Engineer: The target is methylmalonic aciduria and homocystinuria type D protein from Cyanobacteriota, possibly a single domain of it.

Target sequence: MARVKPMGVVNSTDSEQIQYAIHPPSAYVLSHLGQLLPDWSVTASSMLLVLQRSPCALFDRTPQTEANKNRLRTQFLELGLHFAAILRDRGYAAEVFDPKTGLPMLSSPGALVLDDVAIARAVLGYATLNHGNCSILLHPTWGSAVYPSTLISSAPCYVLAEIVNRSVGK

Starting minibinder, 66 residues: QEIHIDPDGVRYLRYPERVRRRNPADGSATSTEEDFYLYFDPDATPEDIAQRIALARRVLAPYREQ

This is the structural model for those sequences.
């Protein structure tokens, strides 16, 4: 009997600008790990979802929304690569997915890209609003002004939680 | 609103809305009927779905025709 969600608790630092959620890998990630991360020789044991608040709604493509997405992407990549470095120094596999492309930053790309919005829907239970070719996460308090991003690791959830909590406060 | 299931098994509903947009070049406005699709997790209860619909309405309110 497979456990779908052994730990349902979203571990987050609640601020007006950023939330961190640590969760076991979704069934999708476990089933497709070889197509997402072909160079990995270990399984995934945790995910970090980082949700950043945007100063504006992100569902329309305008120069302003694109600039905001680029800033939030850069901020996530700096943060995620920092966590990945710590995880790797402790002997775990860790990968940061580029929120713009869905491709891994630290290893060879596979046949599948990671859809951060779909991951957040599956893991956090948030709805998504699709319009044309855009898929947008609906945050309970930020609405569509949210930018989701994902790191995957072979570390157990409690290890990832310790690293994230130490870094972002007490 | 009728619940549908996409090819991946994800439940969704079609949420049409009349959207007003301003052309930044000349300030003119257009109004179009646009389809939005609200997707929710497989464990969403009817209460969850109602809350998500309410959230979508709030998100789209600035764009609703006035």
């Amino acid at each position: 009997m497979a456990r779908v969600k052994p730990m349902g608790v979203v571990n987050s630092t609640d601020s007006e600008q950023i939330q961190y959620a640590i969760h076991p890998p979704s069934a999708y990630v476990l089933s497709h790990l070889g197509q997402l991360l072909p160079d990995w020789s270990v399984t995934a044991s945790s995910m970090l979802l980082v949700l950043q608040r945007s100063p504006c709604a992100l569902f329309d493509r305008t120069p302003q929304t694109e600039a905001n997405k680029n800033r939030l992407r850069t901020q996530f990549l700096e943060l995620g690569l920092h966590f990945a470095a710590i995880l790797r120094d402790r002997g775990y596999a860790a990968e940061v997915f580029d929120p713009k492309t869905g491709l891994p930053m630290l290893s060879s790309p596979g046949a599948l890209v990671l859809d951060d919005v779909a991951i957040a829907r599956a893991v956090l239970g948030y709805a998504t609003l699709n319009h044309g070719n855009c898929s947008i996460l609906l945050h309970p308090t930020w609405g569509s002004a949210v930018y989701p991003s994902t790191l995957i690791s072979s570390a157990p959830c409690y290890v990832l939680a310790e690293i994230v909590n130490r870094s972002v406060g007490k | 609103q009728e619940i549908h299931i996409d090819p991946d098994g994800v439940r969704y509903l079609r949420y049409p809305e009349r959207v007003r947009r301003r052309n930044p070049a000349d300030g003119s406005a257009t109004s179009t009927e646009e389809d939005f699709y609200l997707y929710f997790d497989p464990d969403a209860t009817p209460e969850d779905i109602a809350q998500r619909i309410a959230l979508a309405r709030r998100v789209l309110a600035p764009y609703r025709e006035q």

Where is the site?

Analyst: It centers on the target's strand from T128 to H131, flanked by F59, D60, R121 and loops carrying G125 and L138. The binder's third strand pairs with that strand, and its helix lies alongside. All structures and binding outcomes here are computed, not measured. Mutations are in the binder, each made on the best design so far, the incumbent.

Engineer: Is F36H expected to increase affinity?

Analyst: No, a large decrease is expected. F36, on the third strand, rests against the target's L129 and H131. With histidine, no reliable binding mode emerges, perhaps because its ring is too polar.

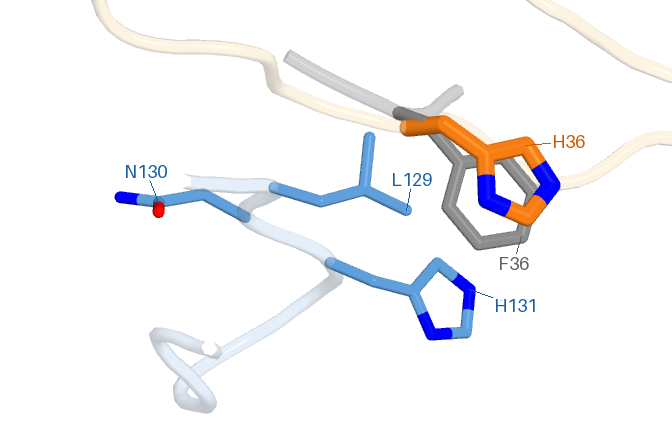
F36H overlaid on the earlier pose near target L129, N130 and H131, with the old side chain gray, the new one orange and target residues blue. Dashes in these pictures mark polar contacts in a single prediction; the discussion ignores those that don't recur across predictions.

Engineer: True or false: L38K would outperform the incumbent.

Analyst: False, it is predicted to underperform badly. L38, on the same strand, contacts the target's L129. The mutant's placement is uncertain, and burying a charge against leucine is probably costly.

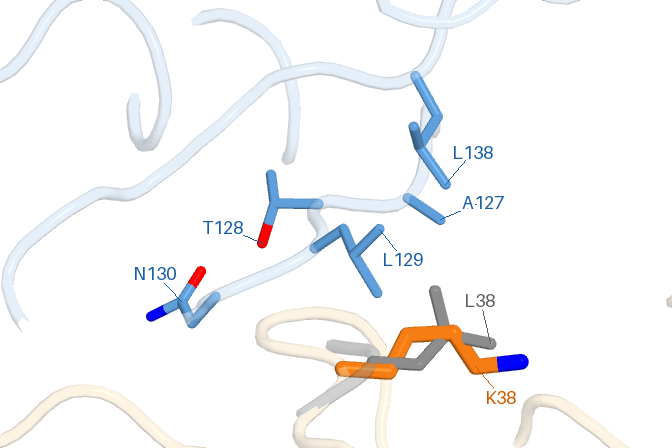
L38K overlaid on the earlier pose near target A127 to N130 and L138.

Engineer: Does F36A improve or worsen binding?

Analyst: It greatly worsens predicted binding, leaving no dependable pose. A methyl group likely cannot fill the space beside the target's L129 and H131.

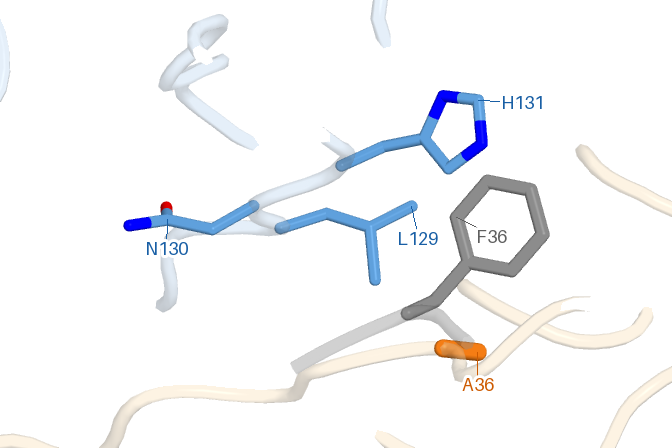
F36A overlaid on the earlier pose near target L129, N130 and H131.

Engineer: Does F36V raise, lower or preserve binding?

Analyst: It lowers predicted binding, less drastically than alanine, and docking is again uncertain. Valine is hydrophobic and suits strands, but may lack phenylalanine's reach.

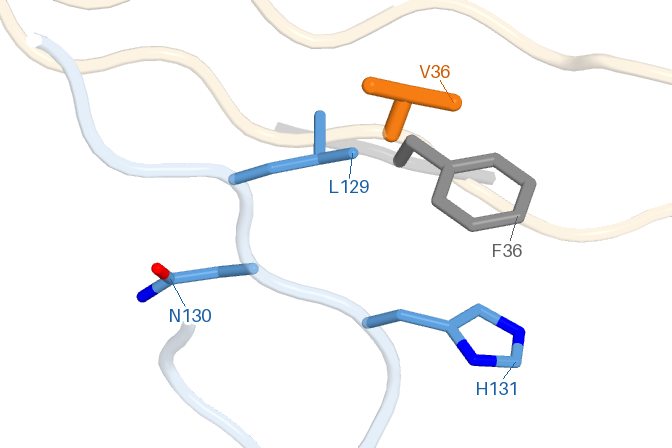
F36V overlaid on the earlier pose near target L129, N130 and H131.

Engineer: Would swapping the incumbent for L55Y improve our hit?

Analyst: No, a major setback is predicted. L55, on the helix, leans on the target's L138. The mutant finds no convincing fit, possibly because tyrosine crowds that loop.

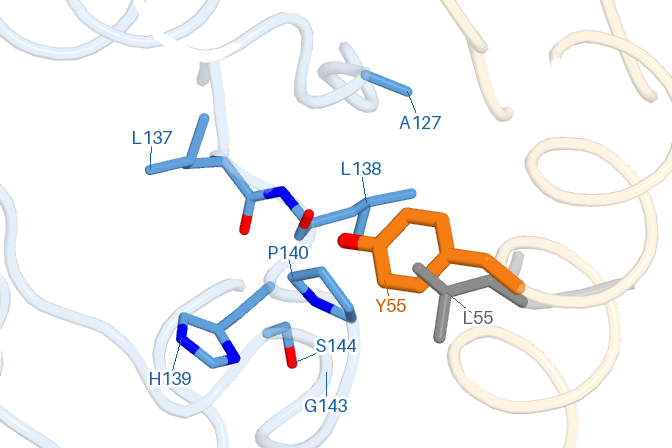
L55Y overlaid on the earlier pose near target A127, L137 to P140, G143 and S144.

Engineer: Give me a call on R52Q: keep, cut or indifferent?

Analyst: Keep; predicted binding improves, making this the incumbent. On the helix, both arginine and glutamine hydrogen-bond to the target's G125 backbone and touch A127, so the contacts don't explain the gain. A shorter, neutral side chain may make that bond at less cost.

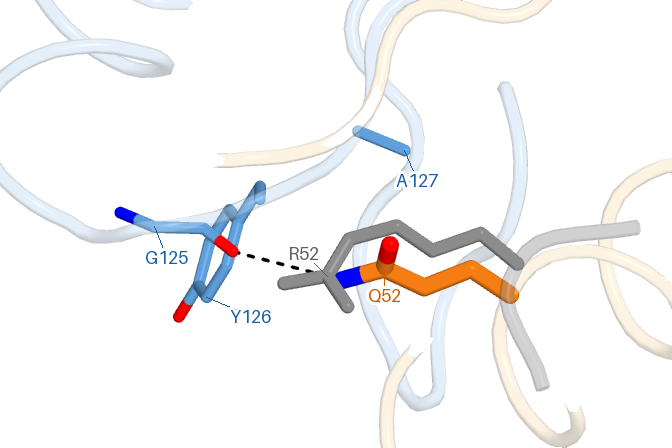
R52Q beside target G125, Y126 and A127.

Engineer: Is F36L expected to increase affinity?

Analyst: Yes, an increase is expected, and the incumbent becomes R52Q+F36L. Phenylalanine at this stage touches the target's F59, L129 and H131. Leucine retains F59 and H131, while binder D48 picks up target R3. Leucine plausibly offers the reach that alanine and valine lack, without histidine's polarity.

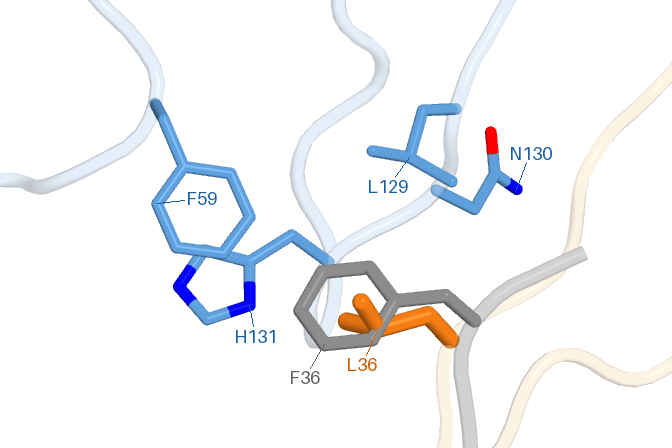
F36L beside target F59, L129, N130 and H131.

Engineer: True or false: Y63H would outperform the incumbent.

Analyst: False, it is predicted to fall far behind. Y63, late in the helix, lies against the target's F59 and D60. Histidine leaves the pose in doubt, and its smaller, more polar ring may cover F59 poorly.

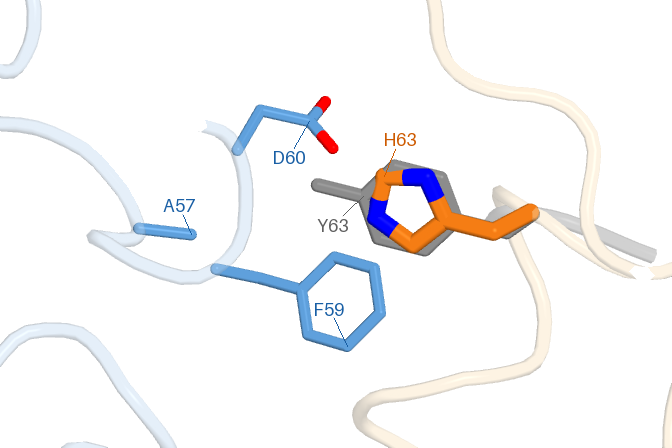
Y63H beside target A57, F59 and D60.

Engineer: Does Q66E improve or worsen binding?

Analyst: Neither; the prediction looks neutral, so the incumbent stays. Neither side chain at this terminal position holds a target contact. Binder D48 loses target R3, apparently at little cost.

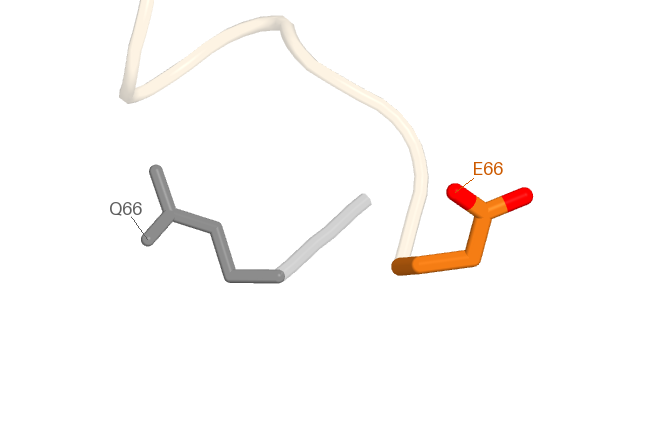
Q66E, with no target residue close enough to draw.

Engineer: Does P62N raise, lower or preserve binding?

Analyst: It sharply lowers predicted binding. Neither residue at this helix position steadily touches the target, yet binder R21 loses its salt bridge to target D60, and binder Y39 and D41 lose target R121. Proline's rigidity may help position the surrounding interface.

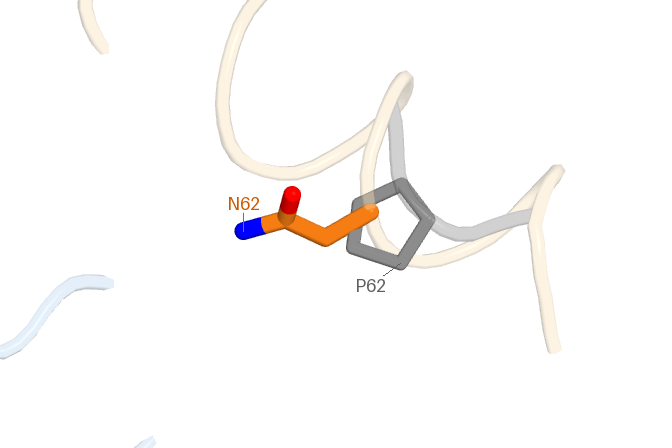
P62N, with no target residue close enough to draw.

Engineer: Would swapping the incumbent for E34R improve our hit?

Analyst: No, the prediction is a severe setback, with no trustworthy pose. E34, on the third strand, sits against the target's H131. A longer, positive side chain may suit that histidine less than a carboxylate does.

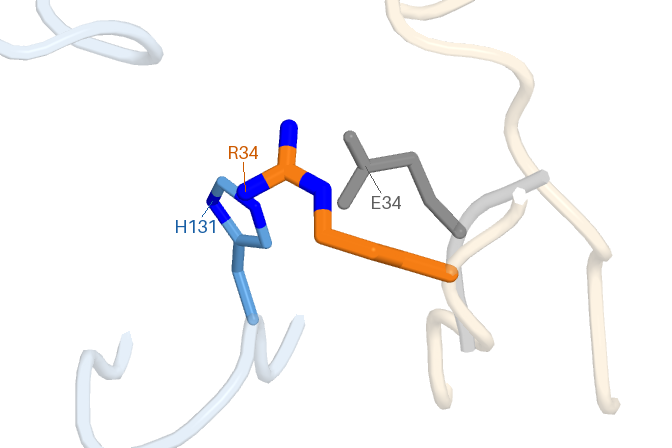
E34R beside target H131.

Engineer: What is your call on R58V?

Analyst: Indifferent; predicted binding is flat, and the incumbent stands. R58, on the helix, hydrogen-bonds to the target's P140 backbone. Valine makes no lasting contact, and binder Y63 also loses target D60, so both interactions seem dispensable here.

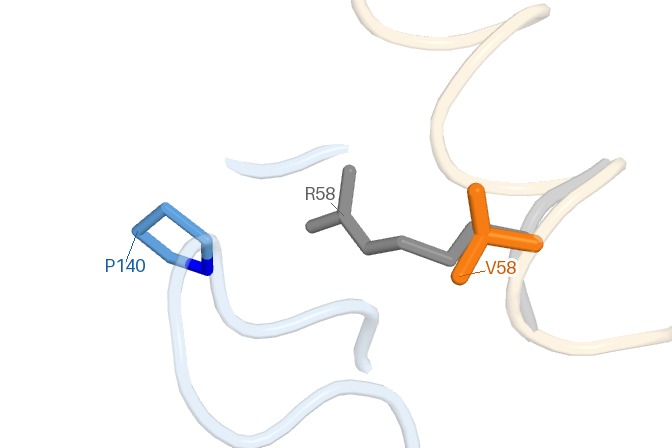
R58V beside target P140.

Engineer: Is F40W expected to increase affinity?

Analyst: No, a steep decrease is expected, and the complex is poorly defined. F40, on the third strand, only grazes the target's R121, which explains little. Tryptophan's bulk might disturb the binder's own packing.

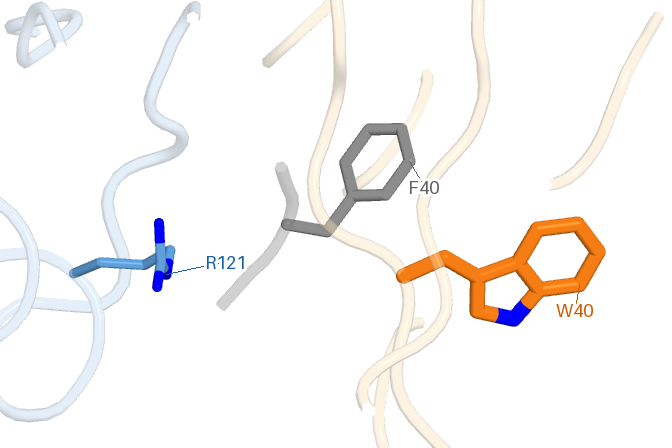
F40W overlaid on the earlier pose near target R121.

Engineer: True or false: V59R would outperform the incumbent.

Analyst: False, it is predicted to do much worse. V59, on the helix, nestles against the target's L138 and G143. Arginine yields no settled pose, probably being too long and charged for that close fit.

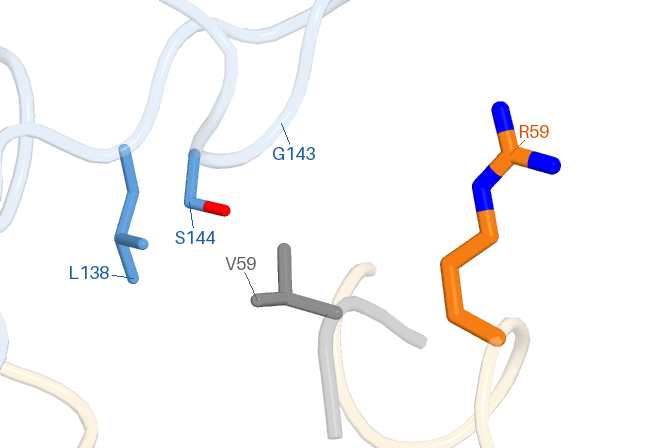
V59R overlaid on the earlier pose near target L138, G143 and S144.

Engineer: Does L38Y improve or worsen binding?

Analyst: It worsens predicted binding considerably. Leucine's contact with the target's L129 gives way to an uncertain arrangement. Together with lysine, this suggests a space that needs a compact, nonpolar side chain.

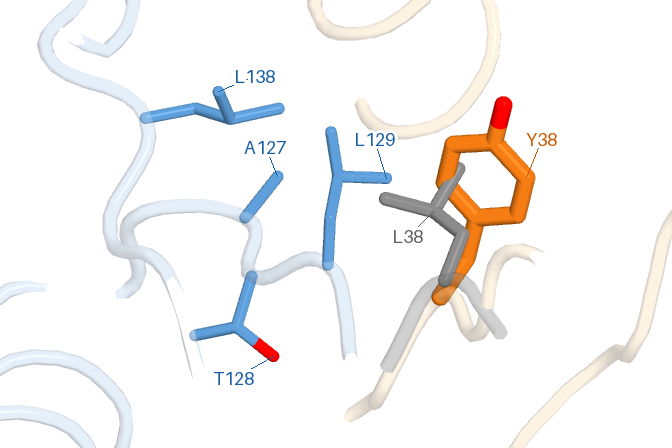
L38Y beside target A127, T128, L129 and L138.

Engineer: Does S28E raise, lower or preserve binding?

Analyst: It raises predicted binding, so it joins the incumbent. Neither serine nor glutamate at this third-strand position keeps a target contact, so the effect looks indirect. Binder V19 and R21 now meet the target's F59, and R21 trades its salt bridge with target D60 for a hydrogen bond to the F59 backbone. The contacts don't show how glutamate causes that shift.

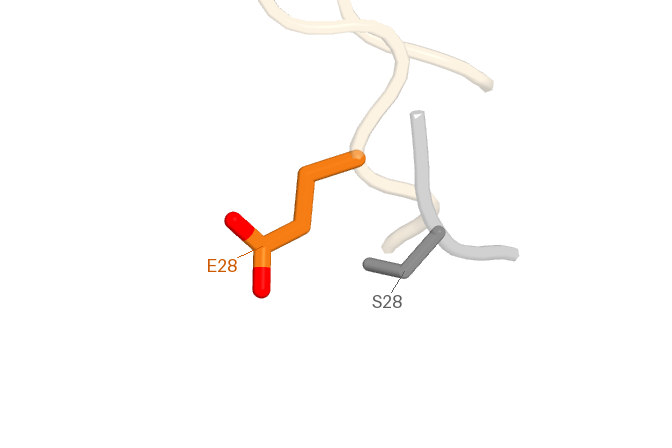
S28E, with no target residue close enough to draw.

Engineer: Would swapping the incumbent for L55I improve our hit?

Analyst: No, a large setback is predicted. Isoleucine touches the target's P140 instead of L138, and binder R58 gains a hydrogen bond to the P140 backbone, which evidently doesn't compensate. With tyrosine also faring poorly, leucine's particular shape seems to matter.

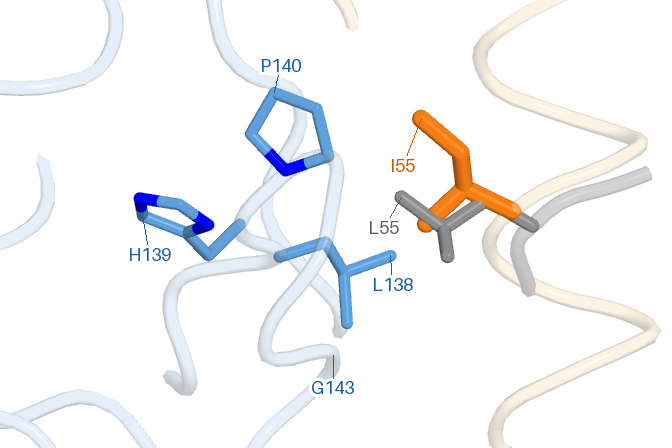
L55I beside target L138, H139, P140 and G143.

Engineer: Which design is best overall?

Analyst: It is R52Q+F36L+S28E, predicted to bind far better than the start, with a confidently modelled interface.

Final sequence: QEIHIDPDGVRYLRYPERVRRRNPADGEATSTEEDLYLYFDPDATPEDIAQQIALARRVLAPYREQ

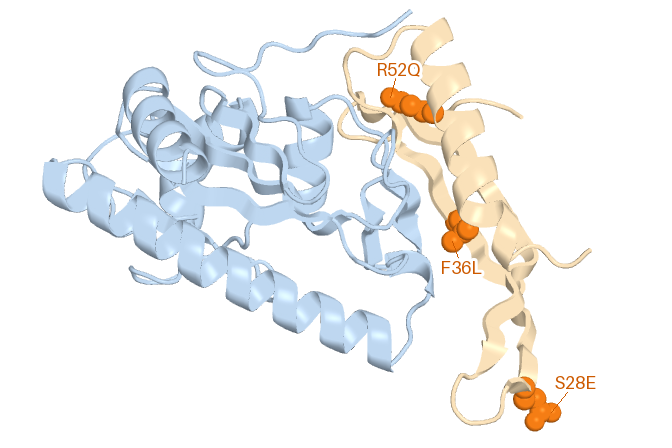
The whole final complex, with the target pale blue, the binder pale orange and side chains that differ from the start as orange spheres.

Engineer: What does this target want from a binder?

Analyst: The predictions favor strand pairing backed by closely fitted hydrophobic side chains. Binder Y37 and Y39 make backbone hydrogen bonds to target N130 and T128. Around the target's F59 and L129, leucine is preferred at binder positions 36 and 38, and tyrosine at 63, with V19, R21 and L60 adding contacts. The target's L138 is best met by binder L55 and V59.

Among polar positions, the predictions favor binder Q52 toward the target's G125 backbone, E34 beside target H131, and E28 away from direct contact. Binder positions 58 and 66 tolerate the mutations tried.

They disfavor short or polar side chains at binder position 36, charge at 38 or 59, tyrosine at 38 or 55, isoleucine at 55, histidine at 63 and arginine at 34. They also favor retaining the binder's F40 and P62, although those residues make little or no target contact.